Designing a nanobody against a Bacillales trehalose utilisation protein

An aspartate just after two consecutive prolines is the landmark of this site on the target, a trehalose utilisation protein from Bacillales. It places a negative charge beside two nonpolar rings, on a surface made mostly of loops. The structures and outcomes described here come from a computational model and have not been checked by experiment.

Target sequence: MKSIYAIVGDYYHAEEPIRQSLNLAMKPLIDSGSYTLEYISAEELMERLATKPAAVILFKEDRINPKDEIIQSWLTEDISAAIVRYVEEGGGFLNWHSGLASYPPDSAFVNMLRGYFISHPPKNQVVRYQGTLPLDNSKEGSKEITFEIMDEHYFVSCDEANTSVFLRSASIDGSSIAGWQHPFGQGKVCCVTPAHNKEGLLHDSMIELLQSSVQAVL

Starting nanobody: QVQLVESGGGLVQAGGSLRLSCAASGFTSPRRYPRWYRQAPGKEREWVAAIIWSTGNTYYADSVKGRFTISRDNAKNTVYLQMNSLKPEDTAVYYCNVYEYLGNNLWRDYWGQGTQVTVSA

Residues are numbered sequentially along each chain, not by an antibody scheme. At the start, binder Y33 in CDR1 and I52 in CDR2 meet that aspartate, target D106, and its neighbour P105. CDR3 residues 105 to 108 run along target E69 to S73, while binder R31 forms a salt bridge with target E77.

The S54→R, R108→K variant is predicted to bind the target better. Binder S54 only grazes target D106, and the arginine replacing it finds no stable partner at this stage. In CDR3, K108 keeps the salt bridge to target E69 and the contact with I70, and also lies against E69. These small differences do not show which change helps. Both are carried forward in the best design so far.

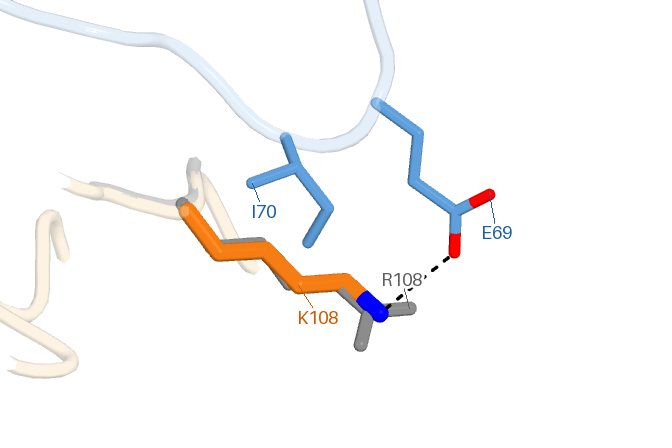
Binder R108→K beside target E69 and I70, with the old side chain gray, the new one orange and target residues blue. Throughout, dashed lines are the polar contacts of just the one model drawn; the text counts only contacts that most of the models share.

It would seem that N105→G, W107→T and K108→Y leave predicted affinity much lower. CDR3 keeps its backbone pairing with target I71 and S73. However, glycine gives up the asparagine's side-chain hydrogen bonds to target S73 and its contact with T76, threonine does not reach P104 as tryptophan does, and tyrosine cannot form the salt bridge to E69. Binder Y33 also loses its hydrogen bond to target D106. Despite new polar contacts elsewhere, backbone pairing appears insufficient without the supporting side chains.

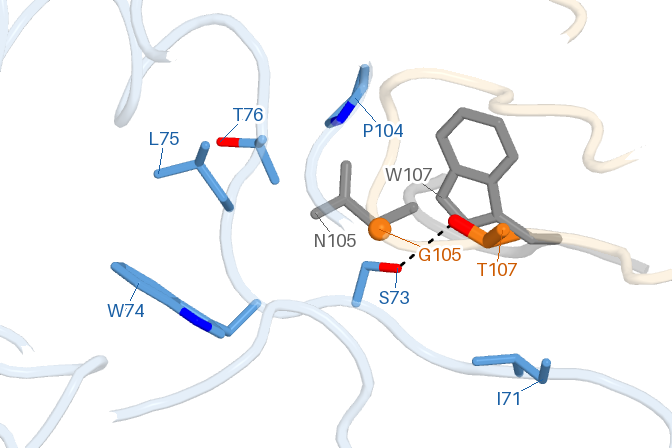
Binder N105→G and W107→T with target I71, S73, T76 and P104.

For the R31→I, L106→W variant, modelled binding deteriorates sharply. Isoleucine removes the charge that binder R31 offers target E77, and tryptophan adds bulk where binder L106 rests against target I70 and Q72. Either could be harmful, but the model cannot place this nanobody reliably, so there are no new contacts to interpret.

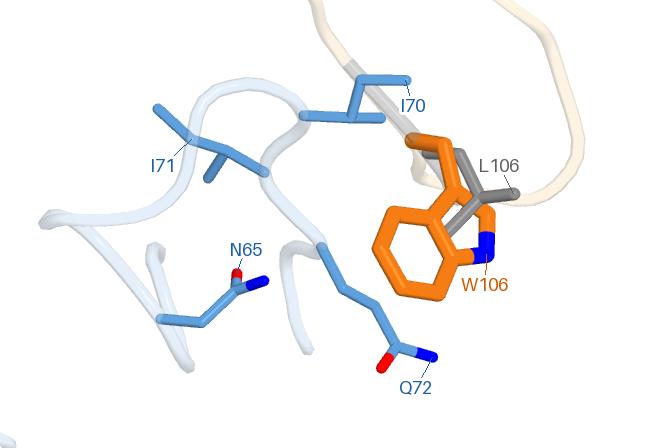
Binder L106→W with target N65, I70, I71 and Q72.

The Y59→M, Y99→L, L102→T variant is expected to bind far worse. In the best design so far, CDR2 residue Y59 leans on target Y116, while in CDR3, Y99 skims target R63 and I71 and L102 skims I70. No dependable binding arrangement emerges for the variant, and these modest contacts do not explain so large a loss.

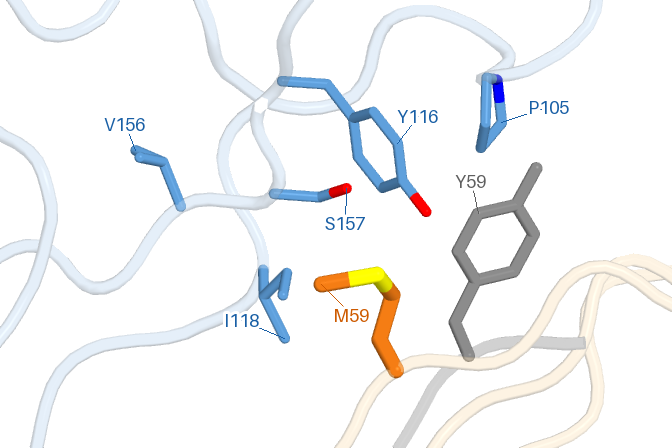
Binder Y59→M with target P105, Y116, I118 and S157.

Together, Y33→L, Y99→R and K108→L appear to leave computed affinity far lower. Each leucine keeps a nonpolar contact but drops a polar one: binder L33 meets target P105 without the tyrosine's hydrogen bond to D106, and binder L108 meets target I70 without the salt bridge to E69. Binder R99 only brushes target S102, and N105 and W107 also lose some of their hold on the target. Removing these partners of two acidic residues is a plausible cause, even though binder R31 now pairs with target D106.

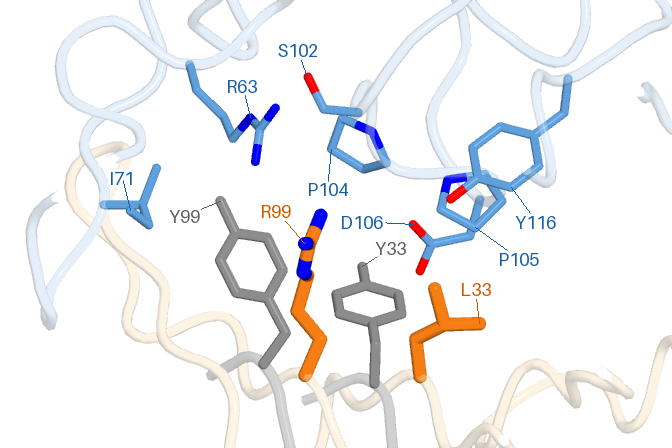
Binder Y33→L and Y99→R with target R63, I71, S102, P105 and D106.

With Y33→K and L102→G, predicted binding falls steeply. Lysine might seem a match for target D106, but it lacks the ring that binder Y33 lays against target P105. Glycine removes a slight contact with target I70 and may loosen CDR3. Both explanations are tentative, since the variant has no reliably modelled position.

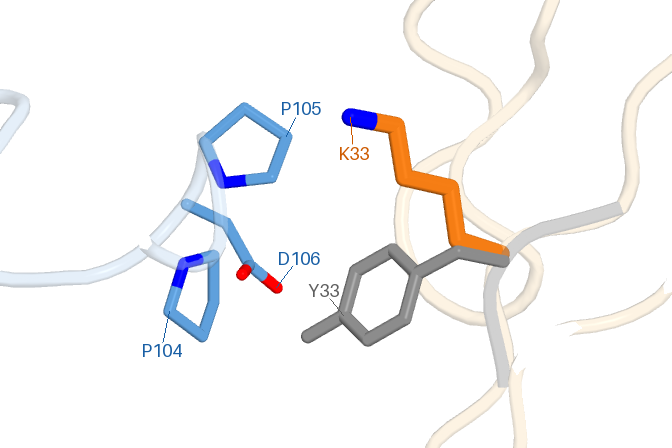
Binder Y33→K, laid onto the earlier design's pose, with target P104, P105 and D106.

The I52→L, Y99→L, W107→L variant is predicted to bind much worse. Binder L52 keeps target P105 but loses D106, and binder L99 makes no lasting contact. Binder L107 retains the backbone bond to target I71 and nestles against it, but loses the tryptophan's hydrogen bond to S73 and contact with P104. An indole offers both a broad face and a hydrogen-bond donor, which leucine probably cannot replace.

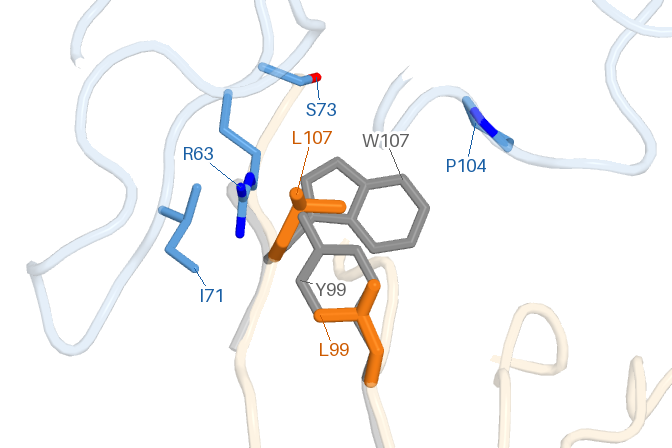
Binder W107→L and Y99→L with target R63, I71, S73 and P104.

It would seem that Y59→W and L106→D leave modelled affinity lower. Where binder Y59 meets only target Y116, tryptophan spreads across P105, Y116, I118 and S157, hydrogen bonding to Y116 and S157. The binder's new aspartate stays against target I70 but loses Q72. Placing a charge beside isoleucine may outweigh the added contacts, or the larger ring may itself be unhelpful.

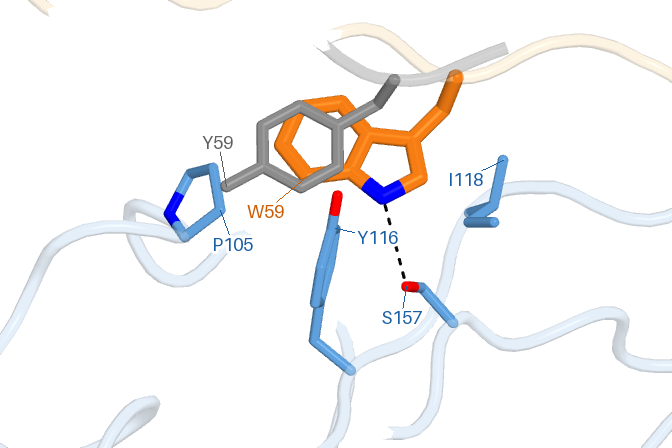
Binder Y59→W with target P105, Y116, I118 and S157.

For the R54→S, Y99→R, K108→R variant, binding is expected to deteriorate. Binder S54 hydrogen bonds to target D106, and binder R108 keeps the salt bridge to target E69. Binder R99 exchanges the tyrosine's faint contacts for a hydrogen bond to the backbone of target S102. The contacts do not explain the decline, though two of the changes undo the earlier favorable pair.

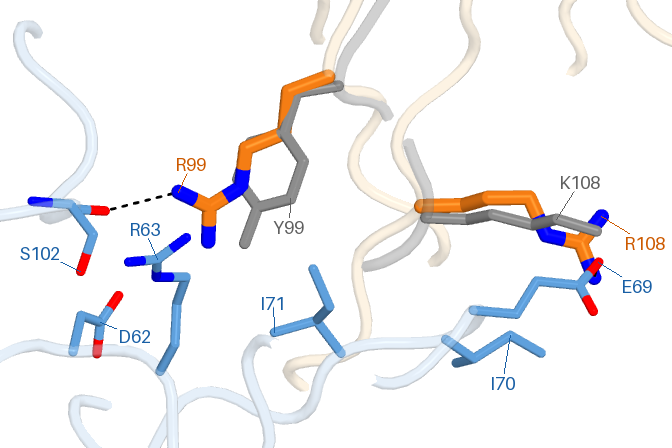
Binder K108→R and Y99→R with target R63, E69, I70 and S102.

The Y99→L, N105→A variant binds worse in the model. Binder A105 preserves the hydrogen bonds from its backbone to target S73, but loses those made by the asparagine side chain, along with the contact to T76. Binder L99 no longer reaches target R63 or I71 steadily. Either loss could account for the result.

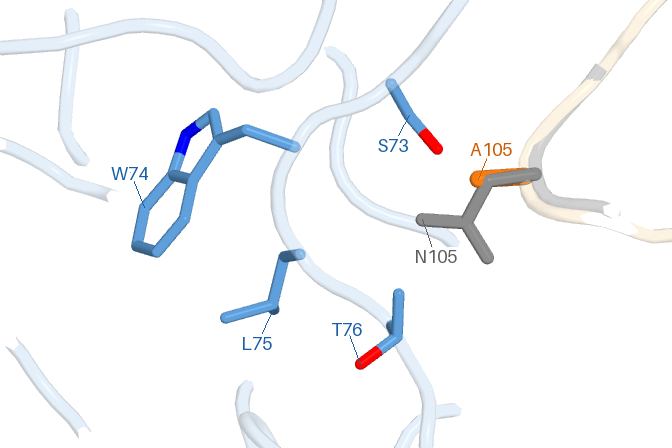
Binder N105→A with target S73, W74, L75 and T76.

The changes Y33→I and W107→R seem to leave predicted affinity far lower. Binder R107 keeps the hydrogen bonds to target I71 and S73 and adds a salt bridge to D62, but no longer covers P104. Binder I33 touches target P105 and loses D106. The new charge pair apparently cannot make up for removing both aromatic side chains from around the prolines.

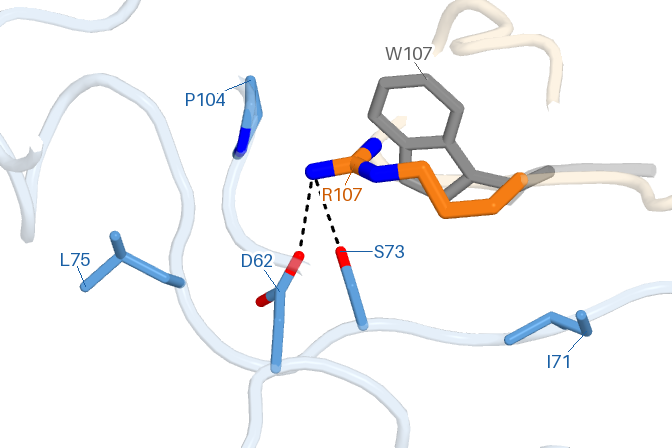
Binder W107→R with target D62, I71, S73 and P104.

For the R31→H, L102→E variant, computed binding weakens greatly. Histidine, shorter and mostly uncharged, loses the salt bridge to target E77, and glutamate loses the leucine's light touch on target I70. Neither finds a stable partner, and the nanobody shifts on the target. Binder R31 may help set the orientation, although the added negative charge could also disturb it.

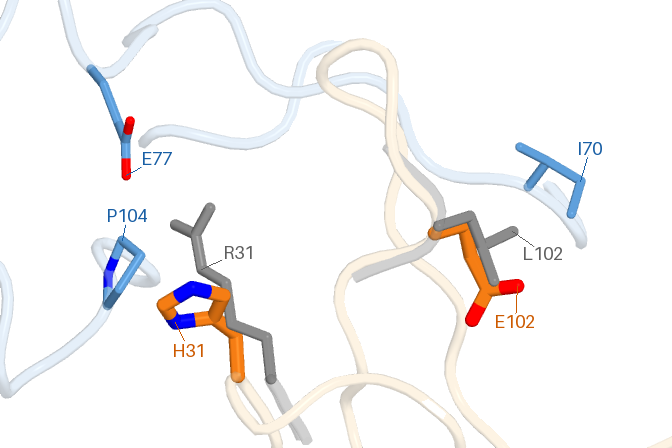
Binder R31→H and L102→E with target I70, E77 and P104.

The Y99→I, N105→G variant is predicted to bind far worse. Like alanine, binder G105 keeps only its backbone bonds to target S73 and loses T76, while binder I99 has no consistent contact. The contacts resemble those of the Y99→L, N105→A design, so the larger loss may reflect glycine's flexibility or a poor fit of isoleucine within the nanobody.

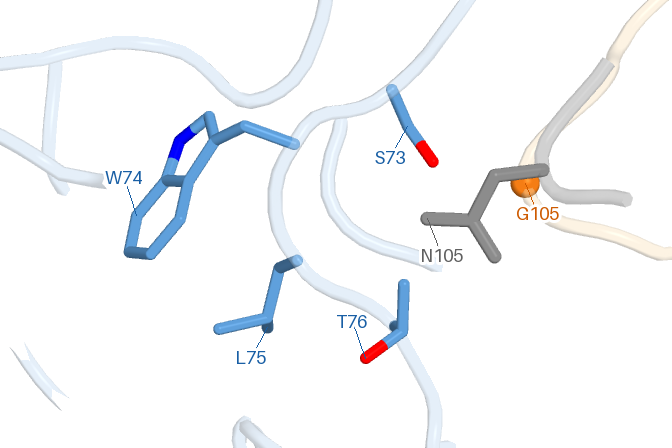
Binder N105→G with target S73, W74, L75 and T76.

It would seem that Y59→I, L106→F and D109→Y leave predicted affinity higher. In CDR3, D109 hardly reaches target I71, whereas tyrosine lies against it and hydrogen bonds to target R63. Binder I59 adds target I118 to the contact with Y116, and binder F106 meets target I70 and Q72 as leucine does. The tyrosine's ring and hydroxyl offer an attractive explanation, but its effect is not isolated. All three changes join the best design so far.

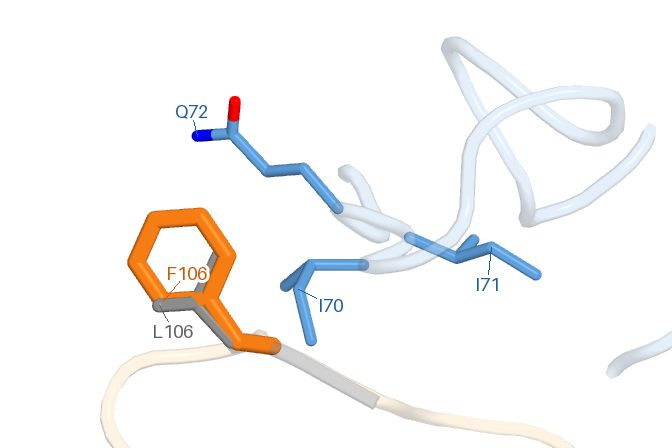
Binder L106→F with target I70, I71 and Q72.

For the Y33→S, Y109→F variant, modelled binding deteriorates severely. Serine is probably too short to reproduce the hold of binder Y33 on target P104, P105 and D106, and phenylalanine lacks the hydroxyl for bonding to target R63. The model settles on no trustworthy complex, so this reading rests on the old contacts.

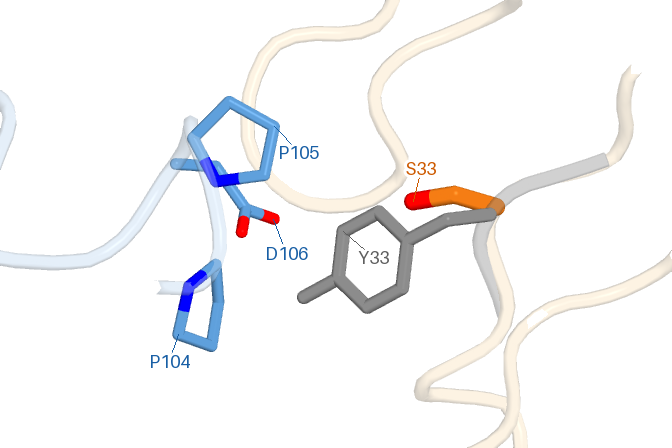
Binder Y33→S, laid onto the earlier design's pose, with target P104, P105 and D106.

The Y99→W, F106→Y variant is expected to bind worse. Binder W99 makes fuller contact with target S102, and binder Y106 still meets target I70 and Q72, but binder K108 loses its contact with I70. The added bulk or the new hydroxyl may unsettle the fit of CDR3.

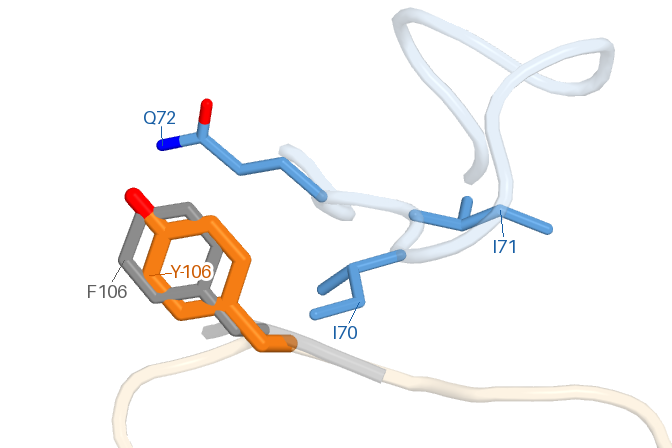
Binder F106→Y with target I70, I71 and Q72.

The changes I59→T and F106→L appear to leave computed affinity higher. Binder T59 only grazes target Y116 and S157, giving up isoleucine's closer fit against Y116 and I118. The restored binder L106 keeps target I70 and Q72, while binder N105 loses side-chain hydrogen bonds to target S73 and L75. The contacts do not explain the gain. Both changes are carried forward.

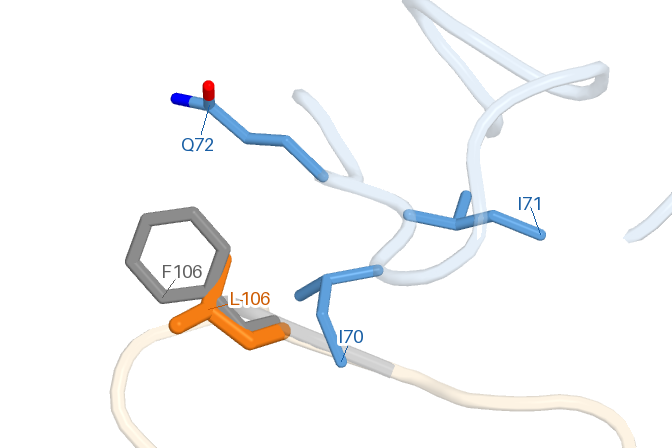
Binder F106→L with target I70, I71 and Q72.

This design is the best overall and is predicted to bind far better than the start, from which it differs by S54→R, Y59→T, R108→K and D109→Y. Its interface is modelled with confidence, and binder R54 now forms a salt bridge with target D106.

Final nanobody: QVQLVESGGGLVQAGGSLRLSCAASGFTSPRRYPRWYRQAPGKEREWVAAIIWRTGNTTYADSVKGRFTISRDNAKNTVYLQMNSLKPEDTAVYYCNVYEYLGNNLWKYYWGQGTQVTVSA

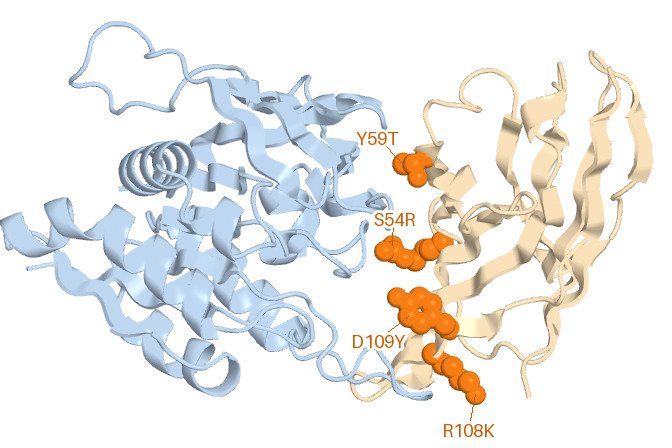
The whole final complex, with the target pale blue, the binder pale orange and the side chains that differ from the start as orange spheres.

The predictions favor a binder whose CDR3 backbone pairs with target I71 and S73, supported by suitable side chains. These are asparagine at 105 against target T76, a nonpolar residue such as leucine at 106 against I70 and Q72, tryptophan at 107 spanning S73 and P104, and tyrosine at 109 reaching R63 and I71. They also favor binder Y33 against target P105 and D106, and positive residues at binder 31, 54 and 108 facing target E77, D106 and E69 respectively. A small threonine suffices at binder 59.

Because the changes come in groups, each preference is an inference. With that caution, the predictions argue against replacing binder Y33 or W107 with nonaromatic residues, shortening N105, neutralising R31 or K108, or adding acidic residues at 102 or 106. Binder Y99 is also best kept: it makes little contact, yet every design that replaces it is predicted to bind worse.